# Replacements in a nanobody against prefoldin subunit alpha

The target is prefoldin subunit alpha: MSYSLYQFNGFGELLKYLDSQIESLQKTLEQLEQRYEAVKVRAEKMREIERVLEELMGEKLSPLNEVDYMGLKLVINARAIDELAVLEETIESQRDILDSLVNVRDAIQKLSEHLQGYDGIPILVQLVNGVPVRILLKETE

The starting nanobody, numbered sequentially like the target, is: QVQLVESGGGLVQAGGSLRLSCAASGSTSRIIRMGWYRQAPGKQRELVAAIFKFGSIDYADSVKGRFTLSRDNAKNTVYLQMNSLKPEDTAVYYCNVGLTRQYWGQGTQVTVSS

Predicted complex (target, then binder):
């Protein structure tokens, strides 16, 4: 988990920041989805060949090709199916973050309509993996 | 669920203009991004123009100054005005609507003859 603490001059600035983050993440997801489809075609071809060879040889052809170096996993001679699995995991994680960002952004906009006295007043925002989880409002006199 | 209806493609001479439209229906309140991509034969699909819910608009460098994207929020429709068309603009143009997932139209052919 990655914690961040940023200061914004009111909810308007926070909303502009979140809008930028949502746009950037959606662009990234679109690119990942395009790559996923391209890799999927390659993976389907290779799986077909591997199935035939496994039937002829009577055993699995895909031994473990992953090594661990100081917590970093290296996949040696990575195949299209290995890339596809990583893309699926990455896309799923990024979709969850995007969904959270959109939901929180909508909540913050609704909140800002009810807290207009804080417009232009500095606020502190705690984020986890880029998603706001806590907003610190200055006490009013 | 979002459903997309594209229109406005066709054949035009270089230097001419076309206007594409894409109407979205269904669960449109959660749309983050609407726009157009294009794909020429043998090439990857590439962004042409996209408008975000919050107002920003991105254009591909190759179309800046020639293409204008606009949105009618009441109709959930985006329009791509394409001016000063060139033969290299020839492609299938796809409407794209982005929520947390992407939705794509069936595509409309734009052909620019010299």
């Amino acid at each position: 988990m990655s914690y961040s603490l940023y200061q914004f001059n009111g909810f308007g600035e926070l909303l502009k920041y979140l809008d930028s983050q949502i746009e950037s993440l959606q662009k990234t997801l679109e690119q990942l989805e395009q790559r996923y489809e391209a890799v999927k075609v390659r993976a389907e071809k290779m799986r077909e060949i591997e199935r035939v060879l496994e039937e002829l040889m009577g055993e699995k052809l895909s031994p473990l090709n992953e090594v661990d170096y100081m917590g970093l996993k290296l996949v040696i001679n990575a195949r299209a199916i290995d890339e596809l699995a990583v893309l699926e995991e990455t896309i799923e994680s990024q979709r969850d973050i995007l969904d959270s960002l959109v939901n929180v952004r909508d909540a913050i906009q609704k909140l800002s309509e009810h807290l207009q006295g804080y417009d232009g007043i500095p606020i502190l925002v705690q984020l986890v993996n880029g998603v706001p989880v806590r907003i610190l409002l200055k006490e009013t006199e | 669920q979002v459903q997309l209806v594209e229109s406005g493609g066709g054949l035009v001479q270089a230097g001419g203009s076309l206007r594409l439209s894409c109407a979205a229906s269904g669960s449109t309140s959660r749309i983050i991004r609407m726009g157009w991509y294009r794909q020429a034969p043998g090439k990857q699909r590439e962004l042409v123009a996209a408008i975000f819910k919050f107002g920003s608009i991105d254009y591909a460098d190759s179309v800046k100054g020639r293409f204008t994207l606009s949105r009618d929020n009441a109709k959930n429709t985006v329009y791509l005005q394409m001016n000063s068309l060139k033969p290299e603009d020839t492609a299938v143009y796809y409407c794209n609507v982005g929520l947390t997932r992407q939705y794509w139209g069936q595509g409309t052919q734009v052909t620019v003859s010299s």

Every structure and change in binding described here is a computed prediction, not a measurement.

## I32R

Q: The starting nanobody is our baseline. Its I32, in CDR1, rests against target I22, Q26, L98 and V102. What happens with arginine there?

A: The mutant is predicted to bind more weakly, and no reliable pose emerges. A long, charged side chain probably suits this largely nonpolar patch poorly.

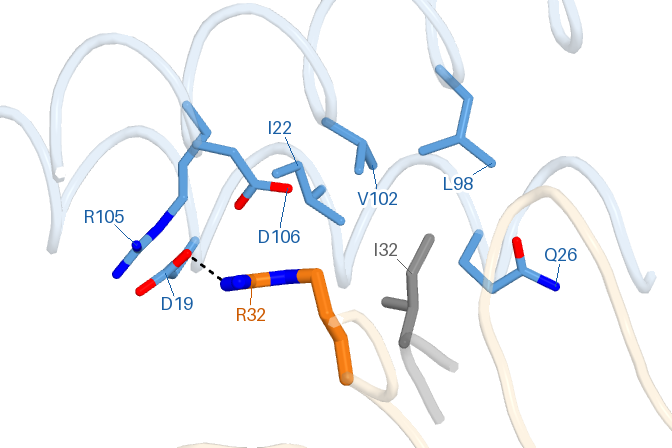
I32R near target I22, Q26, L98 and V102, with the old side chain gray, the new one orange and target residues blue. Dashes in these pictures mark polar contacts in a single prediction; a bond that most other predictions lack is treated as absent in the text.

## F54N

Q: In CDR2, the binder's F54 lies against target D19 and R105. How does asparagine compare?

A: Computed binding goes down. The mutant's placement is uncertain, but a small amide likely cannot cover the surface that an aromatic ring does.

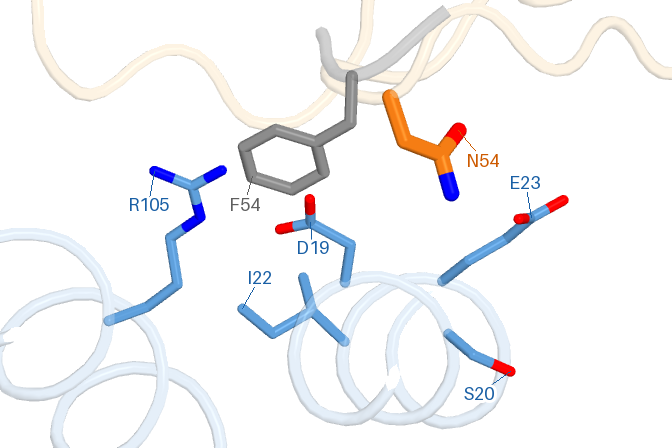
F54N beside target D19, I22 and R105.

## D58G

Q: The binder's D58, also in CDR2, forms a salt bridge with target K27. What should we expect from glycine?

A: This replacement is predicted to be damaging. There is no dependable model of the complex, though glycine has no charge to pair with the lysine and may also loosen the backbone.

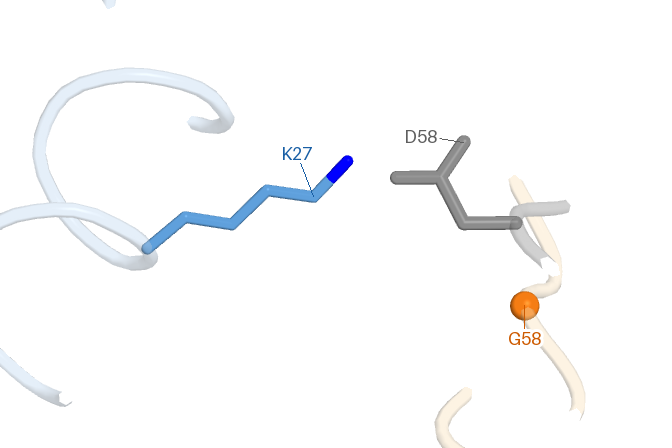
D58G opposite target K27.

## I32V

Q: Suppose the binder's I32, which meets target I22, Q26, L98 and V102, becomes valine. Which way does binding move?

A: Valine is expected to reduce affinity, and its contacts cannot be assigned. It keeps isoleucine's branching but is one carbon smaller, so filling the patch may matter as well as being nonpolar.

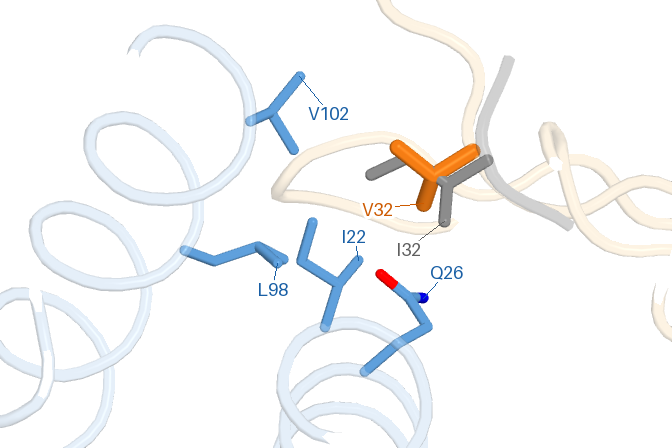
I32V among target I22, Q26, L98 and V102.

## I32L/F52K

Q: Now the binder's I32 becomes leucine at that same patch, while F52, a CDR2 ring lying against target E23 and K27, becomes lysine. How does the pair fare?

A: Weaker binding is predicted, with no trustworthy pose. Leucine's different branching may fit poorly, and lysine gives up the ring while bringing positive charge near target K27. Either replacement could be responsible.

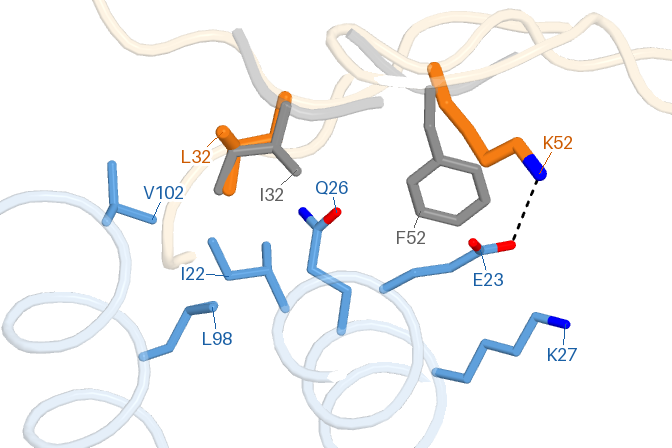
I32L/F52K with target I22, E23, Q26, K27, L98 and V102.

## S56L/G98N

Q: The binder's S56, in CDR2, hydrogen-bonds to target E23, and its G98, in CDR3, just grazes target Q26. What do leucine and asparagine do in their places?

A: Together they lower computed binding and leave the pose unsettled. Leucine cannot make serine's hydrogen bond, and asparagine may crowd a space suited to glycine, but we cannot separate the effects.

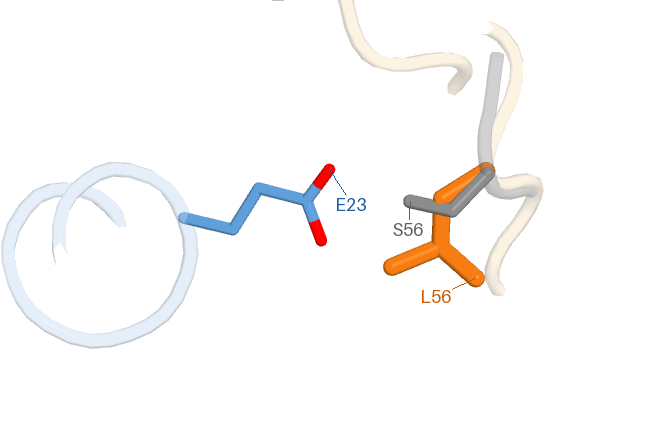
S56L near target E23, with the mutant laid onto the baseline's pose.

## R30Y

Q: In CDR1, the binder's R30 makes a salt bridge with target D99. What follows from a tyrosine here?

A: The mutant is predicted to bind more weakly. Without a reliable structure the cause is unclear. The charge is gone, but the trouble could equally lie in accommodating a large, rigid ring.

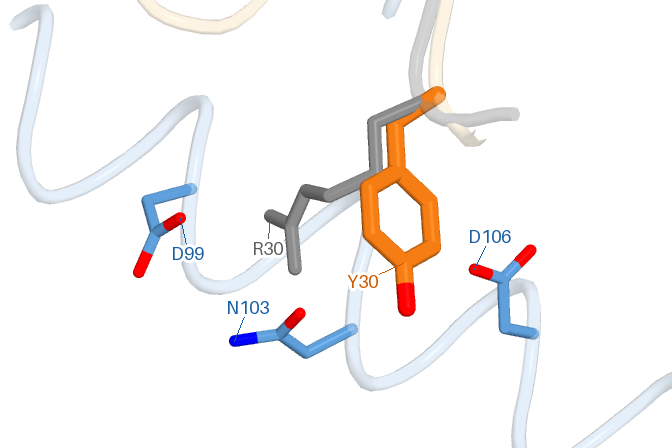
R30Y near target D99, N103 and D106, with the mutant laid onto the baseline's pose.

## Q102E

Q: The binder's Q102, in CDR3, sits against target E30. How does glutamate behave there?

A: It is expected to reduce affinity. The geometry is uncertain, but the two side chains are nearly the same shape, so repulsion from target E30 and nearby E33 is a plausible reason.

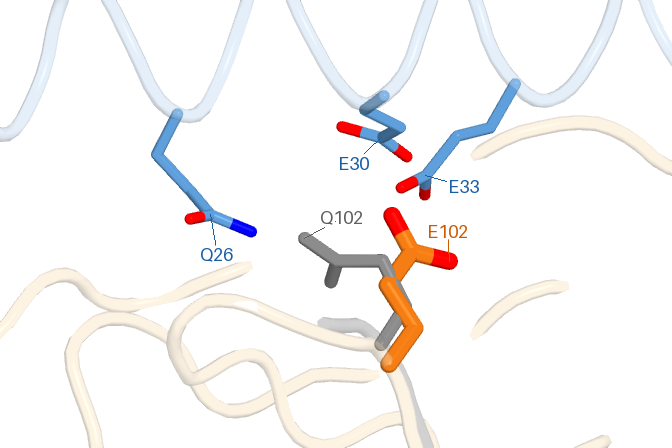
Q102E beside target Q26, E30 and E33.

## I32T/G98T

Q: Threonine now replaces both the binder's I32, on the patch around target L98 and V102, and its G98, which brushes target Q26. What is the result?

A: Computed binding falls, and the mutant cannot be placed with confidence. A smaller, more polar residue at 32 or a stiffer backbone at 98 could explain it. The starting nanobody is still the baseline.

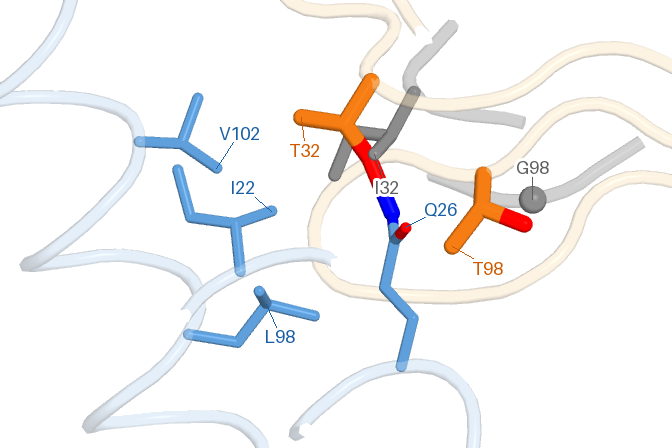
I32T/G98T with target I22, Q26, L98 and V102.

## F52W/Q102N

Q: The binder's F52 contacts target E23 and K27, and its Q102 contacts target E30. What if the ring grows to tryptophan and the amide shortens to asparagine?

A: This mutant is predicted to bind more tightly and becomes the baseline. W52 keeps both neighbors and also reaches target Q26. N102 stays against target E30 and adds packing and hydrogen bonds with E33, including through the backbone. A broader ring and a neutral amide among acids may both help, though neither is tested alone.

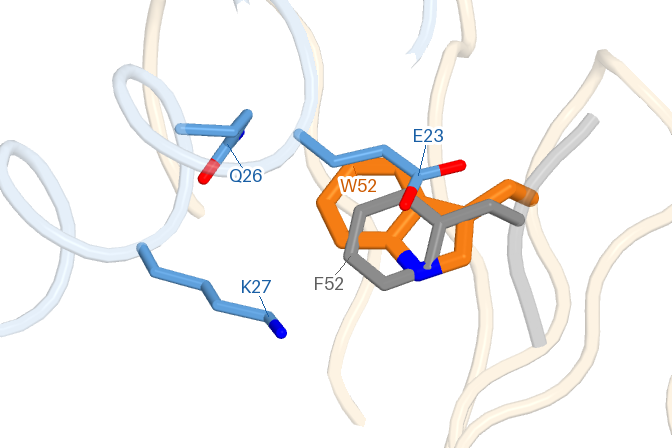
F52W against target E23, Q26 and K27.

## I32A/W52F

Q: The binder's I32 still touches target I22, Q26, L98 and V102, while W52 spans target E23, Q26 and K27. What happens with alanine at 32 and phenylalanine back at 52?

A: Computed binding drops sharply, and no credible pose is found. Both replacements shrink side chains that meet target Q26, probably leaving the area loosely packed. Their separate shares are unknown, and neither is kept.

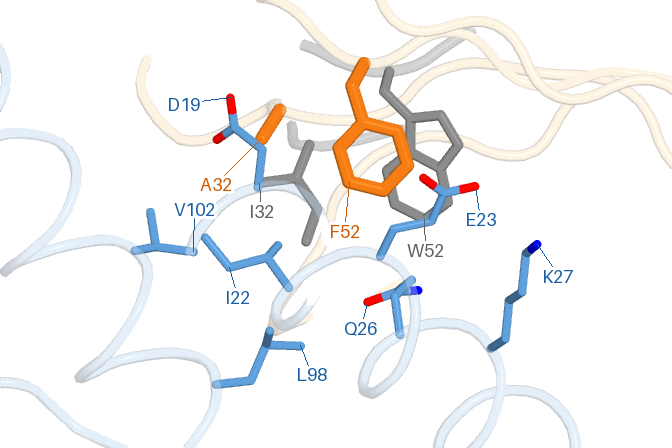
I32A/W52F with target I22, E23, Q26, K27, L98 and V102.

## R30H

Q: In this baseline, the binder's R30 pairs with target D99, lies against V102 and hydrogen-bonds to N103. How does histidine compare?

A: It is predicted to be tolerated, with binding about the same, and the baseline keeps R30. H30 only skims target N103 and D106, so the salt bridge appears dispensable. Histidine may be easier to accommodate than the larger tyrosine, although the baselines differ and the contacts do not settle the matter.

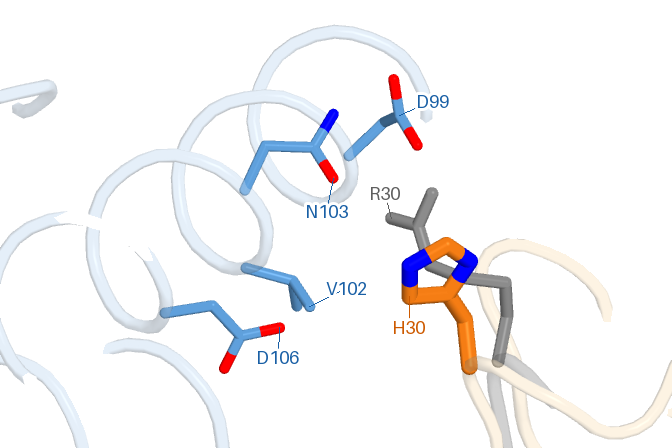
R30H near target D99, V102, N103 and D106.

## L99D

Q: The binder's L99, in CDR3, makes a backbone hydrogen bond to target Q26. What does aspartate do here?

A: The replacement is predicted to be advantageous and joins the baseline. The binder's new D99 retains that bond, and the gains appear elsewhere: binder R33 hydrogen-bonds to target Q26, and framework R45 forms a salt bridge with target E30. The benefit may therefore be indirect, through a shift in how the nanobody sits.

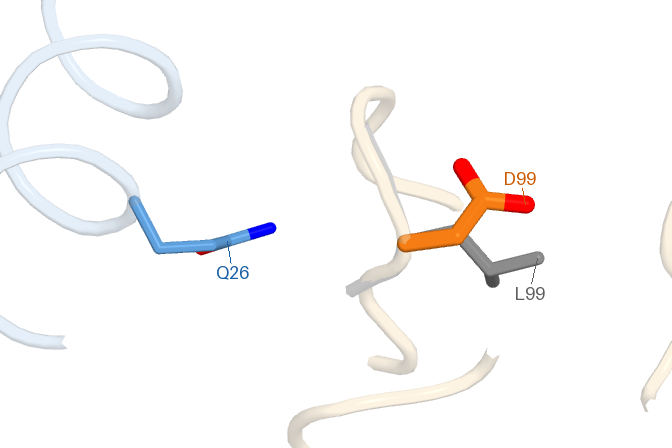
L99D beside target Q26.

## T100F

Q: Next along CDR3, the binder's T100 has a backbone hydrogen bond to target R95 and nestles against target R95, L98 and D99. What would phenylalanine change?

A: The mutant is predicted to bind far more weakly and is set aside. F100 keeps the backbone bond, while its packing shifts to target L98, D99 and V102. Binder R33 and D99 lose their bonds to target Q26, and R45 loses its salt bridge to target E30, which engages binder R33 and Y37 instead. The bulky ring seems to displace the surrounding polar network.

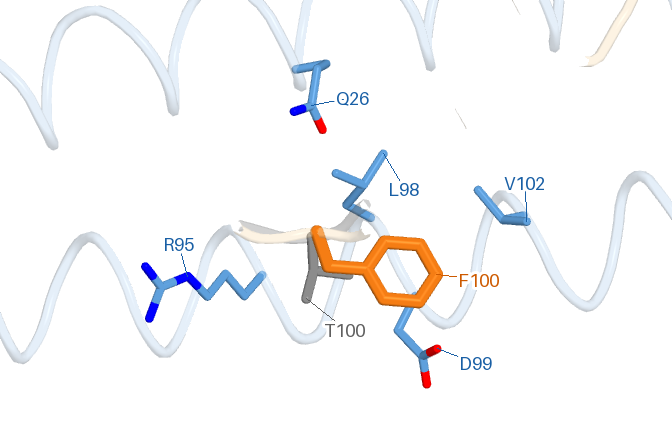
T100F with target Q26, R95, L98, D99 and V102.

## R33K

Q: In CDR1, the binder's R33 hydrogen-bonds to target Q26. What is the effect of lysine?

A: Lysine is expected to enhance affinity, and it is carried forward. K33 preserves the hydrogen bond and also packs against target Q26. Its slimmer tip may allow a closer fit with the same charge.

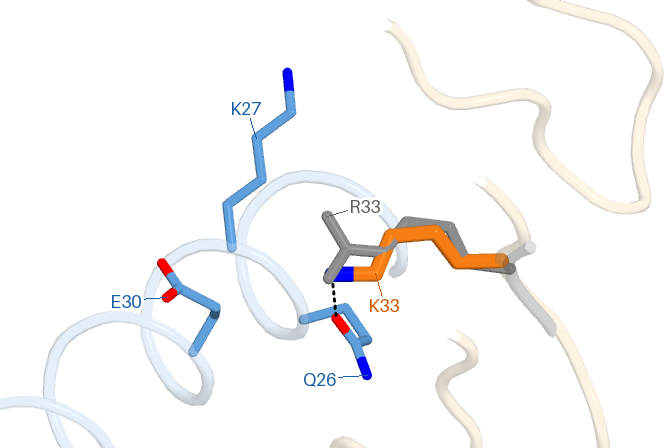
R33K near target Q26, K27 and E30.

## I32T

Q: The binder's I32 now contacts target Q26, L98 and V102. How does threonine fare as a single replacement?

A: It is predicted to be severely damaging, so isoleucine stays. The pose is unreliable, but a smaller side chain bearing a hydroxyl probably matches this patch poorly. Along with arginine and valine, it suggests that both size and nonpolar character count here.

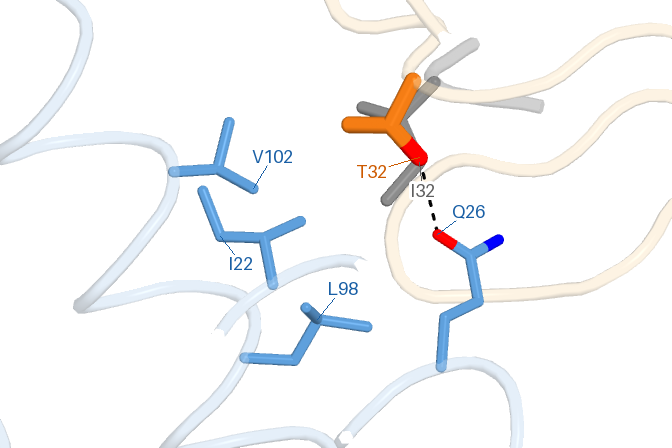
I32T among target I22, Q26, L98 and V102.

## The resulting nanobody

The best design overall carries R33K/F52W/L99D/Q102N. It is predicted to bind far more tightly than the starting nanobody, with a confidently modelled interface.

Its sequence is: QVQLVESGGGLVQAGGSLRLSCAASGSTSRIIKMGWYRQAPGKQRELVAAIWKFGSIDYADSVKGRFTLSRDNAKNTVYLQMNSLKPEDTAVYYCNVGDTRNYWGQGTQVTVSS

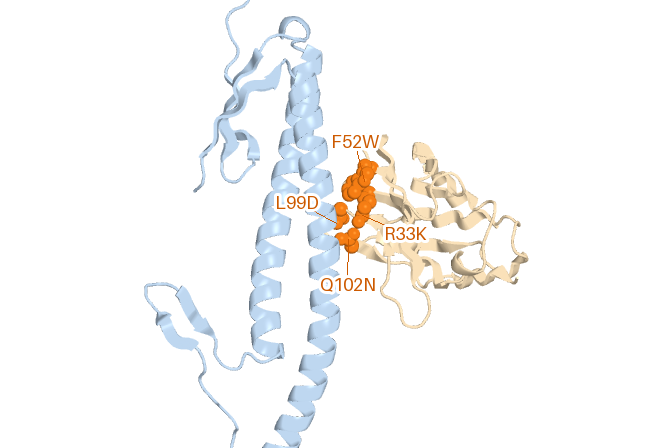
The whole final complex, with the target pale blue, the binder pale orange and the side chains of R33K/F52W/L99D/Q102N as orange spheres.

## What this target wants from a binder

The predictions favor a snug nonpolar contact surrounded by aromatic and polar ones on the target's helices. The clearest preference is for isoleucine at binder position 32, against target Q26, L98 and V102. In CDR2 they favor rings: W52 across target E23, Q26 and K27, and F54 against target D19, I22 and R105.

Among the binder's polar positions, they favor lysine at 33 to meet target Q26, aspartate at 58 to pair with target K27, and aspartate at 99, whose arrival accompanies a salt bridge from framework R45 to target E30. A neutral amide at 102 appears to suit target E30 and E33, although the gain with N102 is seen only alongside W52. Binder position 30 is more forgiving, accepting arginine or histidine.

The predictions argue against smaller, polar or charged residues at binder position 32, and against giving up the ring at 54 or the acid at 58. They also disfavor tyrosine at 30, a negative charge at 102, and a bulky ring in place of the compact threonine at 100.